Researcher: The target is cytidine deaminase from Bacillota: MATTELIDLAVQASKNAYVPYSHFPIGAVLVAKDGRVFTGVNVENASFGLTNCGERTAIFKAVSEGALDFEELIVYGETEKPISPCGACRQVMAEFFAEDLKVTLVAKDKSTVVMTVKELLPYSFTDLT

The starting binder is a nanobody, numbered sequentially along its chain: QVQLVESGGGSVQAGGSLRLSCVASGDTSNLKQLGWFRQAPGKEREGVAALIKNVGFTYYADSVKGRFTVSLDNAKNTVYLQMNSLKPEDTALYYCAADSSDTIYFLRAELYKYWGQGTQVTVSA

Computed backbone of the complex, before any changes:
């Protein structure tokens, strides 16, 4: 499936976002190596610490369905420049993704920046030893 | 638990149009995605189009983009494939497929659980 079609899916998914506080919808598309595709959107909470970002929603959905090997992640936000994942989402990516997995960050005009997980969280804390 | 029945196949001249229908019956309320697949004699089955209900997203194989349109009538539990500008290469047995998983399969035929028996489309030069 071409990256432009994955972007269009992320855009369409973002319309389901629950964003009454920020009004800032995020759509995420996670592609597993076995061909399964998982969408995620941000789901906000009045207690902001309980808010779940679109990236984490997609990742947790995939892991809960037993998908652990991933091809790529697309993240769309209605932003002027390509959306920047928060630190918590970068840590979750570091837990479940290979360091070289490509993350495509997409602005509202569909312009992109492509980064690896390692570039998003360099020298990450993933080993407890 | 879910039965899928295709109809609307037939013979048509190149450049013509057909509309295929797939009626779903049984426990249809949990169906999350529907797809159209086809198999020509001596060839492997290939994906044609997919419809992802909860996102409202449609996806097409490159060979049919701009010519084929998938749509859903929820009231009739029927998915349609409108086929325009038909070519001899579109000659195949066309299958409807469906699945209840929230995981998106697109045109990955091996992941779909429910299948119809197919309807023949023949396009003559």
């Amino acid at each position: 499936m071409a990256t432009t079609e994955l972007i269009d899916l992320a855009v369409q998914a973002s319309k389901n976002a629950y964003v009454p506080y920020s009004h800032f919808p995020i759509g995420a598309v996670l592609v597993a190596k076995d061909g399964r595709v998982f969408t995620g959107v941000n789901v906000e909470n009045a207690s902001f610490g309980l808010t779940n970002c679109g990236e984490r929603t997609a990742i947790f959905k995939a892991v809960s369905e037993g998908a652990l090997d991933f091809e790529e992640l697309i993240v769309y936000g209605e932003t002027e420049k390509p959306i920047s994942p928060c630190g918590a989402c970068r840590q979750v990516m570091a837990e479940f993704f290979a360091e070289d997995l490509k993350v495509t960050l997409v602005a509202k005009d569909k312009s992109t920046v492509v980064m690896t997980v390692k570039e998003l969280l360099p020298y990450s804390f993933t080993d407890l030893t | 638990q879910v039965q899928l029945v295709e109809s609307g196949g037939g013979s048509v001249q190149a450049g013509g149009s057909l509309r295929l229908s797939c009626v779903a019956s049984g426990d249809t309320s949990n169906l999350k995605q529907l797809g159209w697949f086809r198999q020509a004699p001596g060839k492997e089955r290939e994906g044609v189009a997919a419809l992802i209900k909860n996102v409202g997203f449609t996806y097409y194989a490159d060979s049919v983009k701009g010519r084929f349109t998938v749509s859903l009538d929820n009231a009739k539990n029927t998915v349609y494939l409108q086929m325009n500008s038909l070519k001899p290469e579109d000659t195949a047995l066309y299958y409807c497929a469906a699945d209840s998983s929230d995981t998106i399969y697109f045109l990955r035929a091996e992941l779909y659980k429910y299948w119809g028996q197919g309807t023949q489309v023949t396009v003559s030069a």

Modeller: Every structure and outcome here comes from computation, and none has been confirmed by experiment.

Researcher: What does T103->W in the binder's CDR3 do?

Modeller: It is predicted to be deleterious. The threonine rests against the target's R36 and F38, both on a strand. With tryptophan, the mutant has no reliable placement on the target, so its contacts are unknown. The bulky indole may not fit where the compact threonine sits.

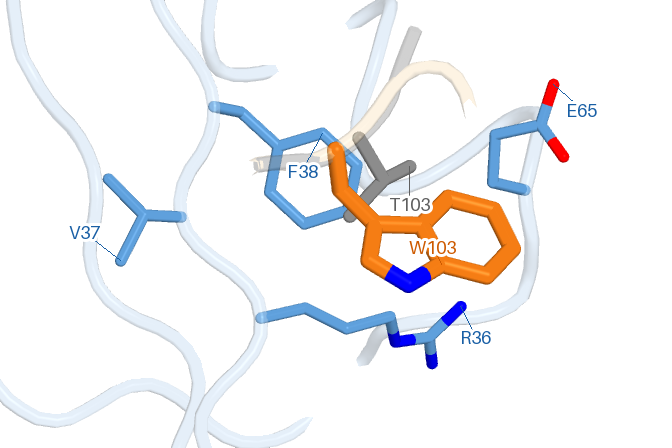
T103->W beside target residues R36, V37, F38 and E65, with the old side chain in gray, the new one in orange and the target's residues in blue. In every panel, a dashed line is a polar contact in that particular model; the text counts only contacts that most of the models share.

Researcher: And F57->W, in CDR2?

Modeller: Predicted affinity decreases sharply. F57 lies against the target's M1 and the helix residues D8 and L9, and the binding position becomes uncertain with tryptophan. Both residues are aromatic, so the size or shape of the ring probably matters.

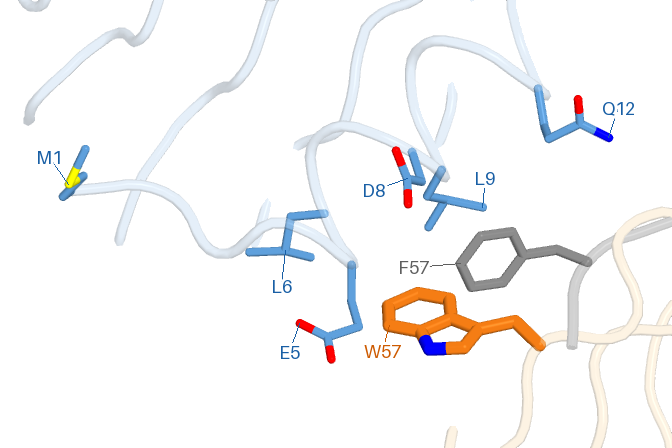
F57->W with the target's M1, E5, D8, L9 and Q12.

Researcher: What happens with F106->P in CDR3?

Modeller: That brings a large predicted loss. F106 covers a hydrophobic patch formed by the target's M1, L9 and V37. The mutant cannot be placed with confidence, but proline is likely too short to cover that patch, and it also constrains the loop's backbone.

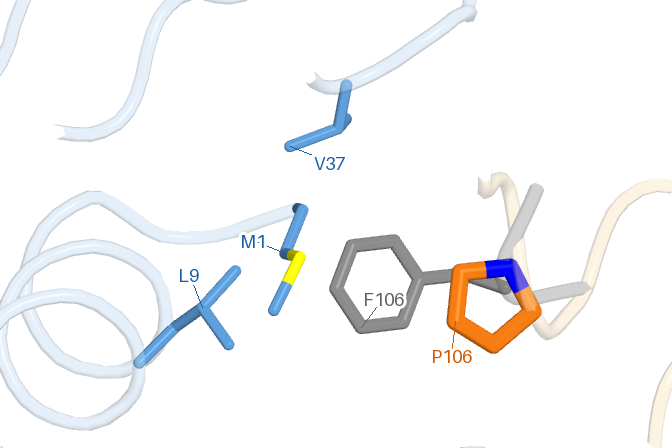
F106->P, laid onto the earlier design's pose, with target residues M1, L9 and V37.

Researcher: How does F57->R compare with the starting design?

Modeller: It is predicted to bind much more weakly, and no dependable arrangement of the complex emerges. Arginine could in principle pair with the target's nearby E5 or D8. I infer that this cannot make up for losing the phenyl ring's fit against M1, D8 and L9.

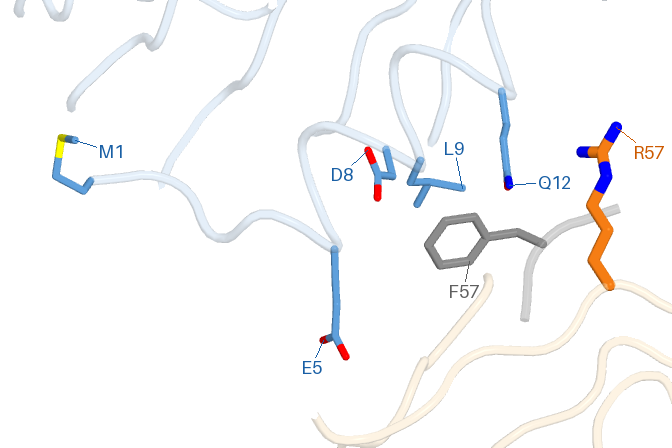
F57->R among the target's M1, E5, D8, L9 and Q12.

Researcher: What about T103->L?

Modeller: The mutation is predicted to be strongly deleterious. Leucine might seem a natural partner for the target's F38, yet the way this mutant docks is unresolved. Like tryptophan, it is larger than threonine and lacks its hydroxyl and beta branch. Any of those differences could matter beside R36 and F38.

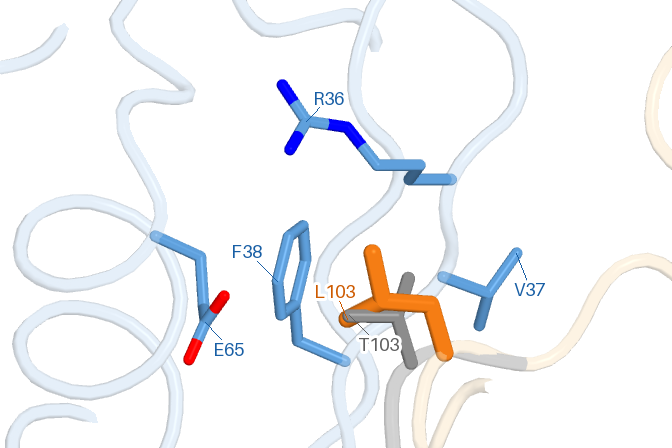
T103->L next to R36, V37, F38 and E65 of the target.

Researcher: What is the effect of F106->R?

Modeller: Predicted affinity decreases, and the mutant's position on the target is in doubt. Arginine would bring a charge to the nonpolar M1, L9 and V37 that phenylalanine covers. Its aliphatic stem might preserve some packing, which could be why the predicted loss is smaller than with proline.

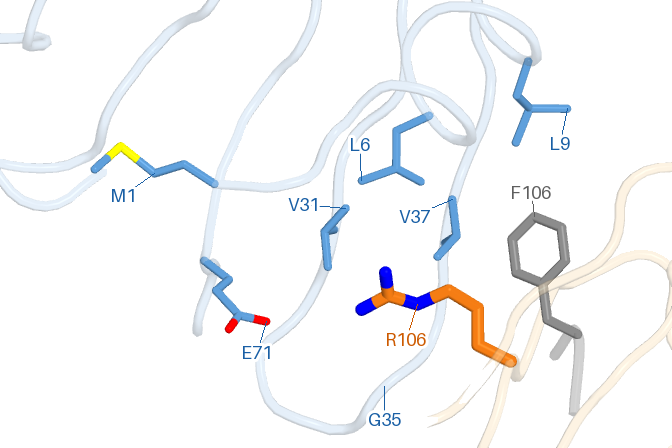
F106->R with nearby target residues, including M1, L9, G35, V37 and E71.

Researcher: How does N54->V in CDR2 fare?

Modeller: It gives a predicted loss. N54 hydrogen-bonds to the target's N16 through backbone, a kind of bond that a side-chain swap could leave intact, so that contact alone doesn't explain the result. The mutant's pose is unreliable. Perhaps the loop needs a bend that asparagine permits and the branched valine resists.

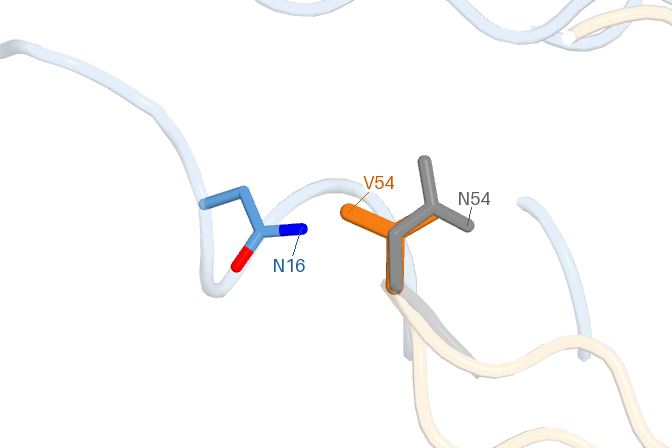
N54->V and the target's N16.

Researcher: And Y105->Q, in CDR3?

Modeller: Predicted affinity falls steeply. Y105 leans on the target's R36, and an aromatic ring offers a broad, flat face to an arginine side chain. Glutamine has no ring, which plausibly explains the outcome, though the mutant's complex is too uncertain to inspect.

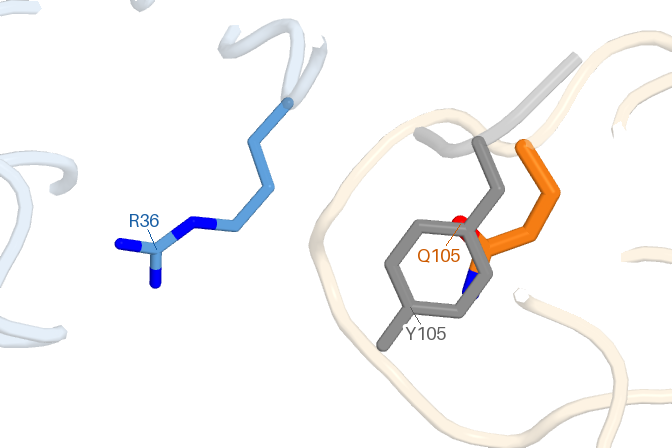
Y105->Q beside the target's R36.

Researcher: What does Y59->H do in CDR2?

Modeller: It is predicted to be beneficial. Tyrosine packs against the target's M1 and E5. Histidine keeps the contact with M1 and forms a hydrogen bond to E5, so the smaller ring seems to put a donor where the carboxylate can use it. The binder's framework residue D62 also no longer sits close to E5, which may ease repulsion between like charges. This mutant becomes the working design.

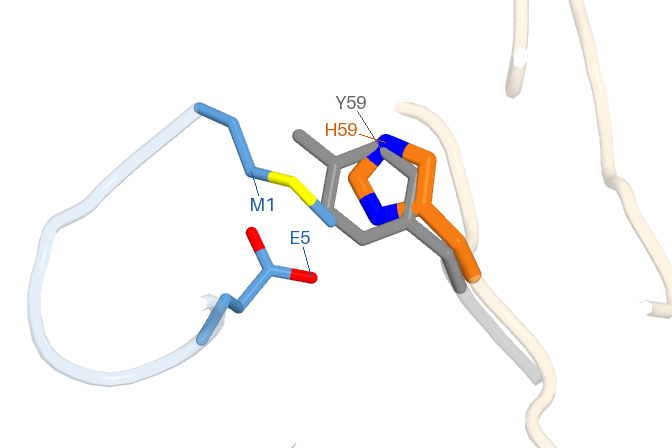
Y59->H with M1 and E5 of the target.

Researcher: On that background, what about F106->W?

Modeller: The mutant is predicted to bind far more weakly and has no trustworthy docked position. Tryptophan is aromatic and largely nonpolar, but may be too wide for the space among the target's M1, L9 and V37. Together with proline and arginine, it suggests that phenylalanine suits this patch in both shape and chemistry.

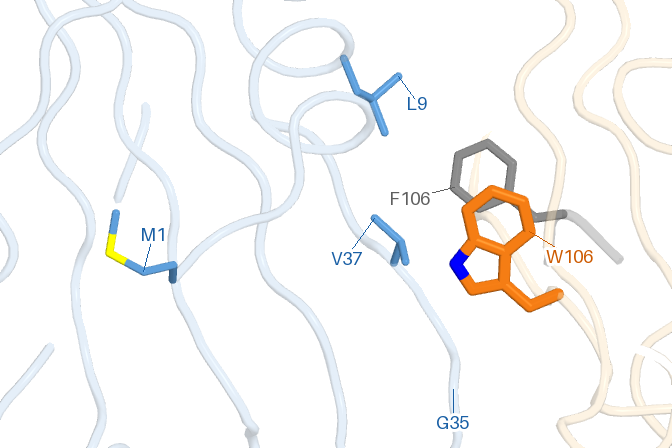
F106->W near target residues M1, L9, G35 and V37.

Researcher: What comes of F57->K?

Modeller: A large predicted loss, with the binder's placement left unclear. As with arginine, a flexible, positively charged chain seems a poor substitute for the ring lying on the target's M1, D8 and L9, despite the acidic residues on that helix.

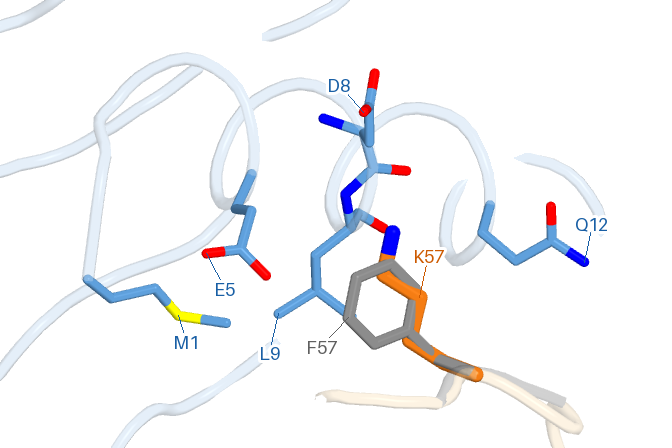
F57->K, superimposed on the earlier design's pose, with the target's M1, E5, D8, L9 and Q12.

Researcher: What does L111->Y in CDR3 do?

Modeller: Predicted affinity increases substantially. Leucine only grazes the target's D34 and R36. Tyrosine packs against R36 and hydrogen-bonds to the backbone of D34, in a target loop. Its longer reach, flat ring and hydroxyl appear to turn a marginal contact into a useful one. The working design now carries Y59->H and L111->Y.

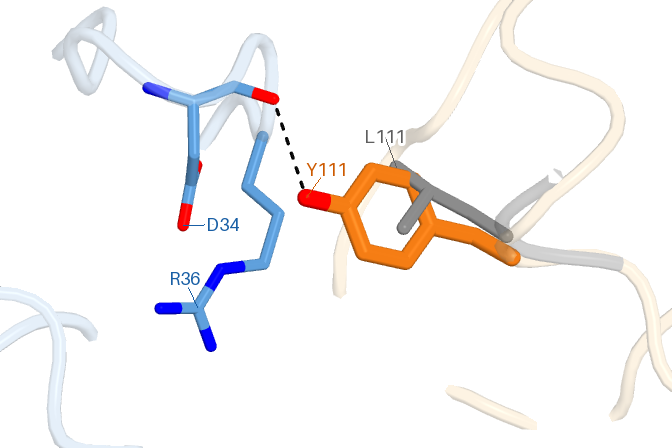
L111->Y with the target's D34 and R36.

Researcher: And E110->Q, next to it?

Modeller: That is predicted to be neutral. Neither glutamate nor glutamine makes a lasting contact with the target. Nearby, the binder's R108 gains packing against the target's G35 and loses its hydrogen bond to the backbone of D34, changes that may offset each other. The working design keeps E110.

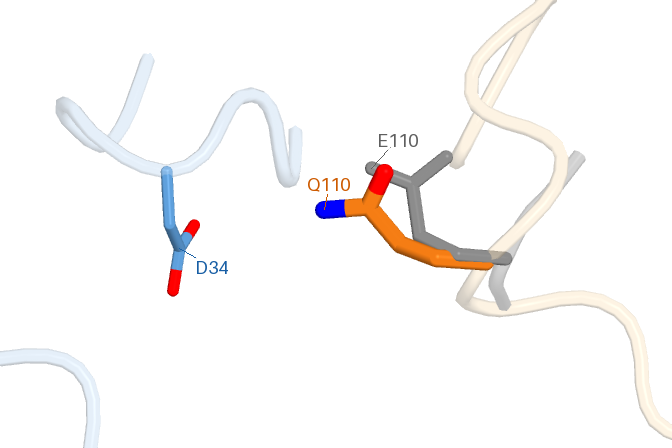
E110->Q and target residue D34.

Researcher: How does T103->M turn out?

Modeller: It is predicted to be highly deleterious, and the complex has no well-defined geometry. Even a flexible side chain does not stand in for threonine against the target's R36 and F38. Tryptophan, leucine and methionine are all bigger and more hydrophobic, so a small, polar residue may be what fits. Bulk alone doesn't explain why tryptophan's predicted loss is the mildest.

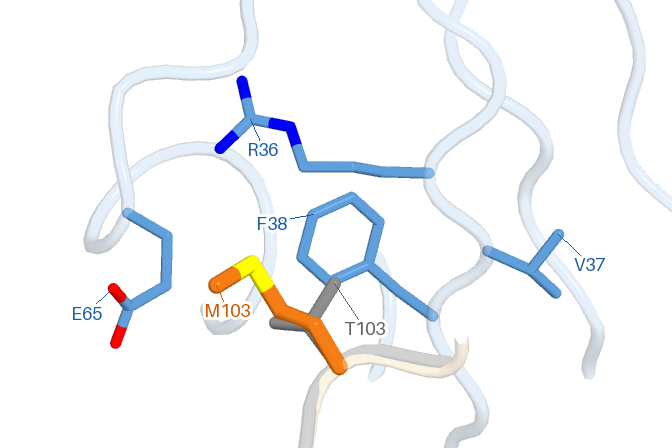
T103->M alongside the target's R36, V37, F38 and E65.

Researcher: What about G56->D in CDR2?

Modeller: The mutant is predicted to bind more tightly. Glycine has no consistent contact with the target, whereas D56 makes a backbone hydrogen bond with the target's Q12. The binder's neighbouring F57 loses its contact with M1, hinting at a small shift in the loop. Aspartate may help by steadying CDR2 against the helix, and nothing shows that its charge is responsible. The mutation joins the working design.

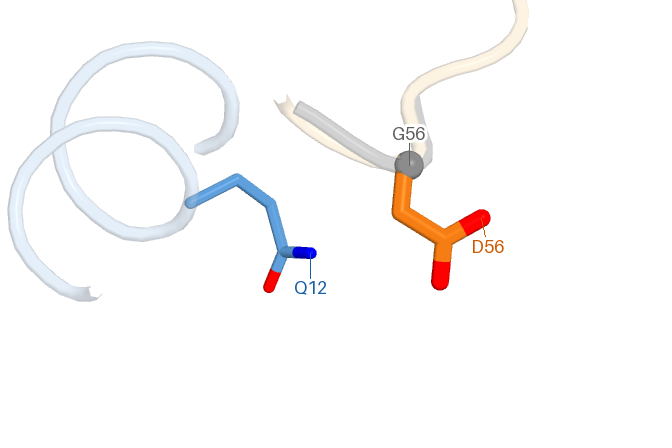
G56->D beside the target's Q12.

Researcher: Which design is best overall?

Modeller: The one combining G56->D, Y59->H and L111->Y. It has a confidently modelled interface and is predicted to bind much more tightly than the starting design.

Its sequence is: QVQLVESGGGSVQAGGSLRLSCVASGDTSNLKQLGWFRQAPGKEREGVAALIKNVDFTHYADSVKGRFTVSLDNAKNTVYLQMNSLKPEDTALYYCAADSSDTIYFLRAEYYKYWGQGTQVTVSA

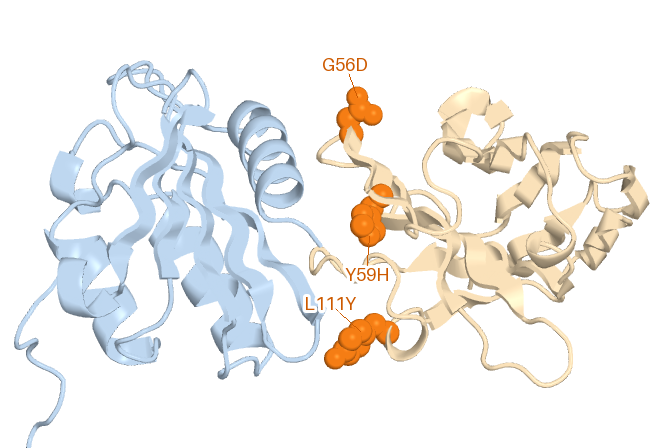
The whole final complex, with the target in pale blue, the binder in pale orange and the side chains that differ from the start as orange spheres.

Researcher: What does this target want from a binder?

Modeller: The predictions favor CDR2 lying along the target's helix from E5 to N16, with CDR3 against the strand from G35 to F38. The target's L9 sits between them, contacted by the binder's V55, F57, I104 and F106. I104 also pairs backbone to backbone with the target's V37, although neither it nor V55 is tested by mutation.

At the centre, the favored binder residues are phenylalanine at 57 and 106, threonine at 103, and tyrosine at 105 against the target's R36. Around them, the predictions favor asparagine at 54 near the target's N16, aspartate at 56 by Q12, histidine at 59 to hydrogen-bond with E5, and tyrosine at 111 to reach both D34 and R36. Position 110 tolerates glutamate or glutamine.

They argue against tryptophan or a positive charge at 57 and 106, proline at 106, larger hydrophobic residues at 103, valine at 54 and glutamine at 105. The predicted gains come from keeping the central packing residues and adding hydrogen bonds around the rim.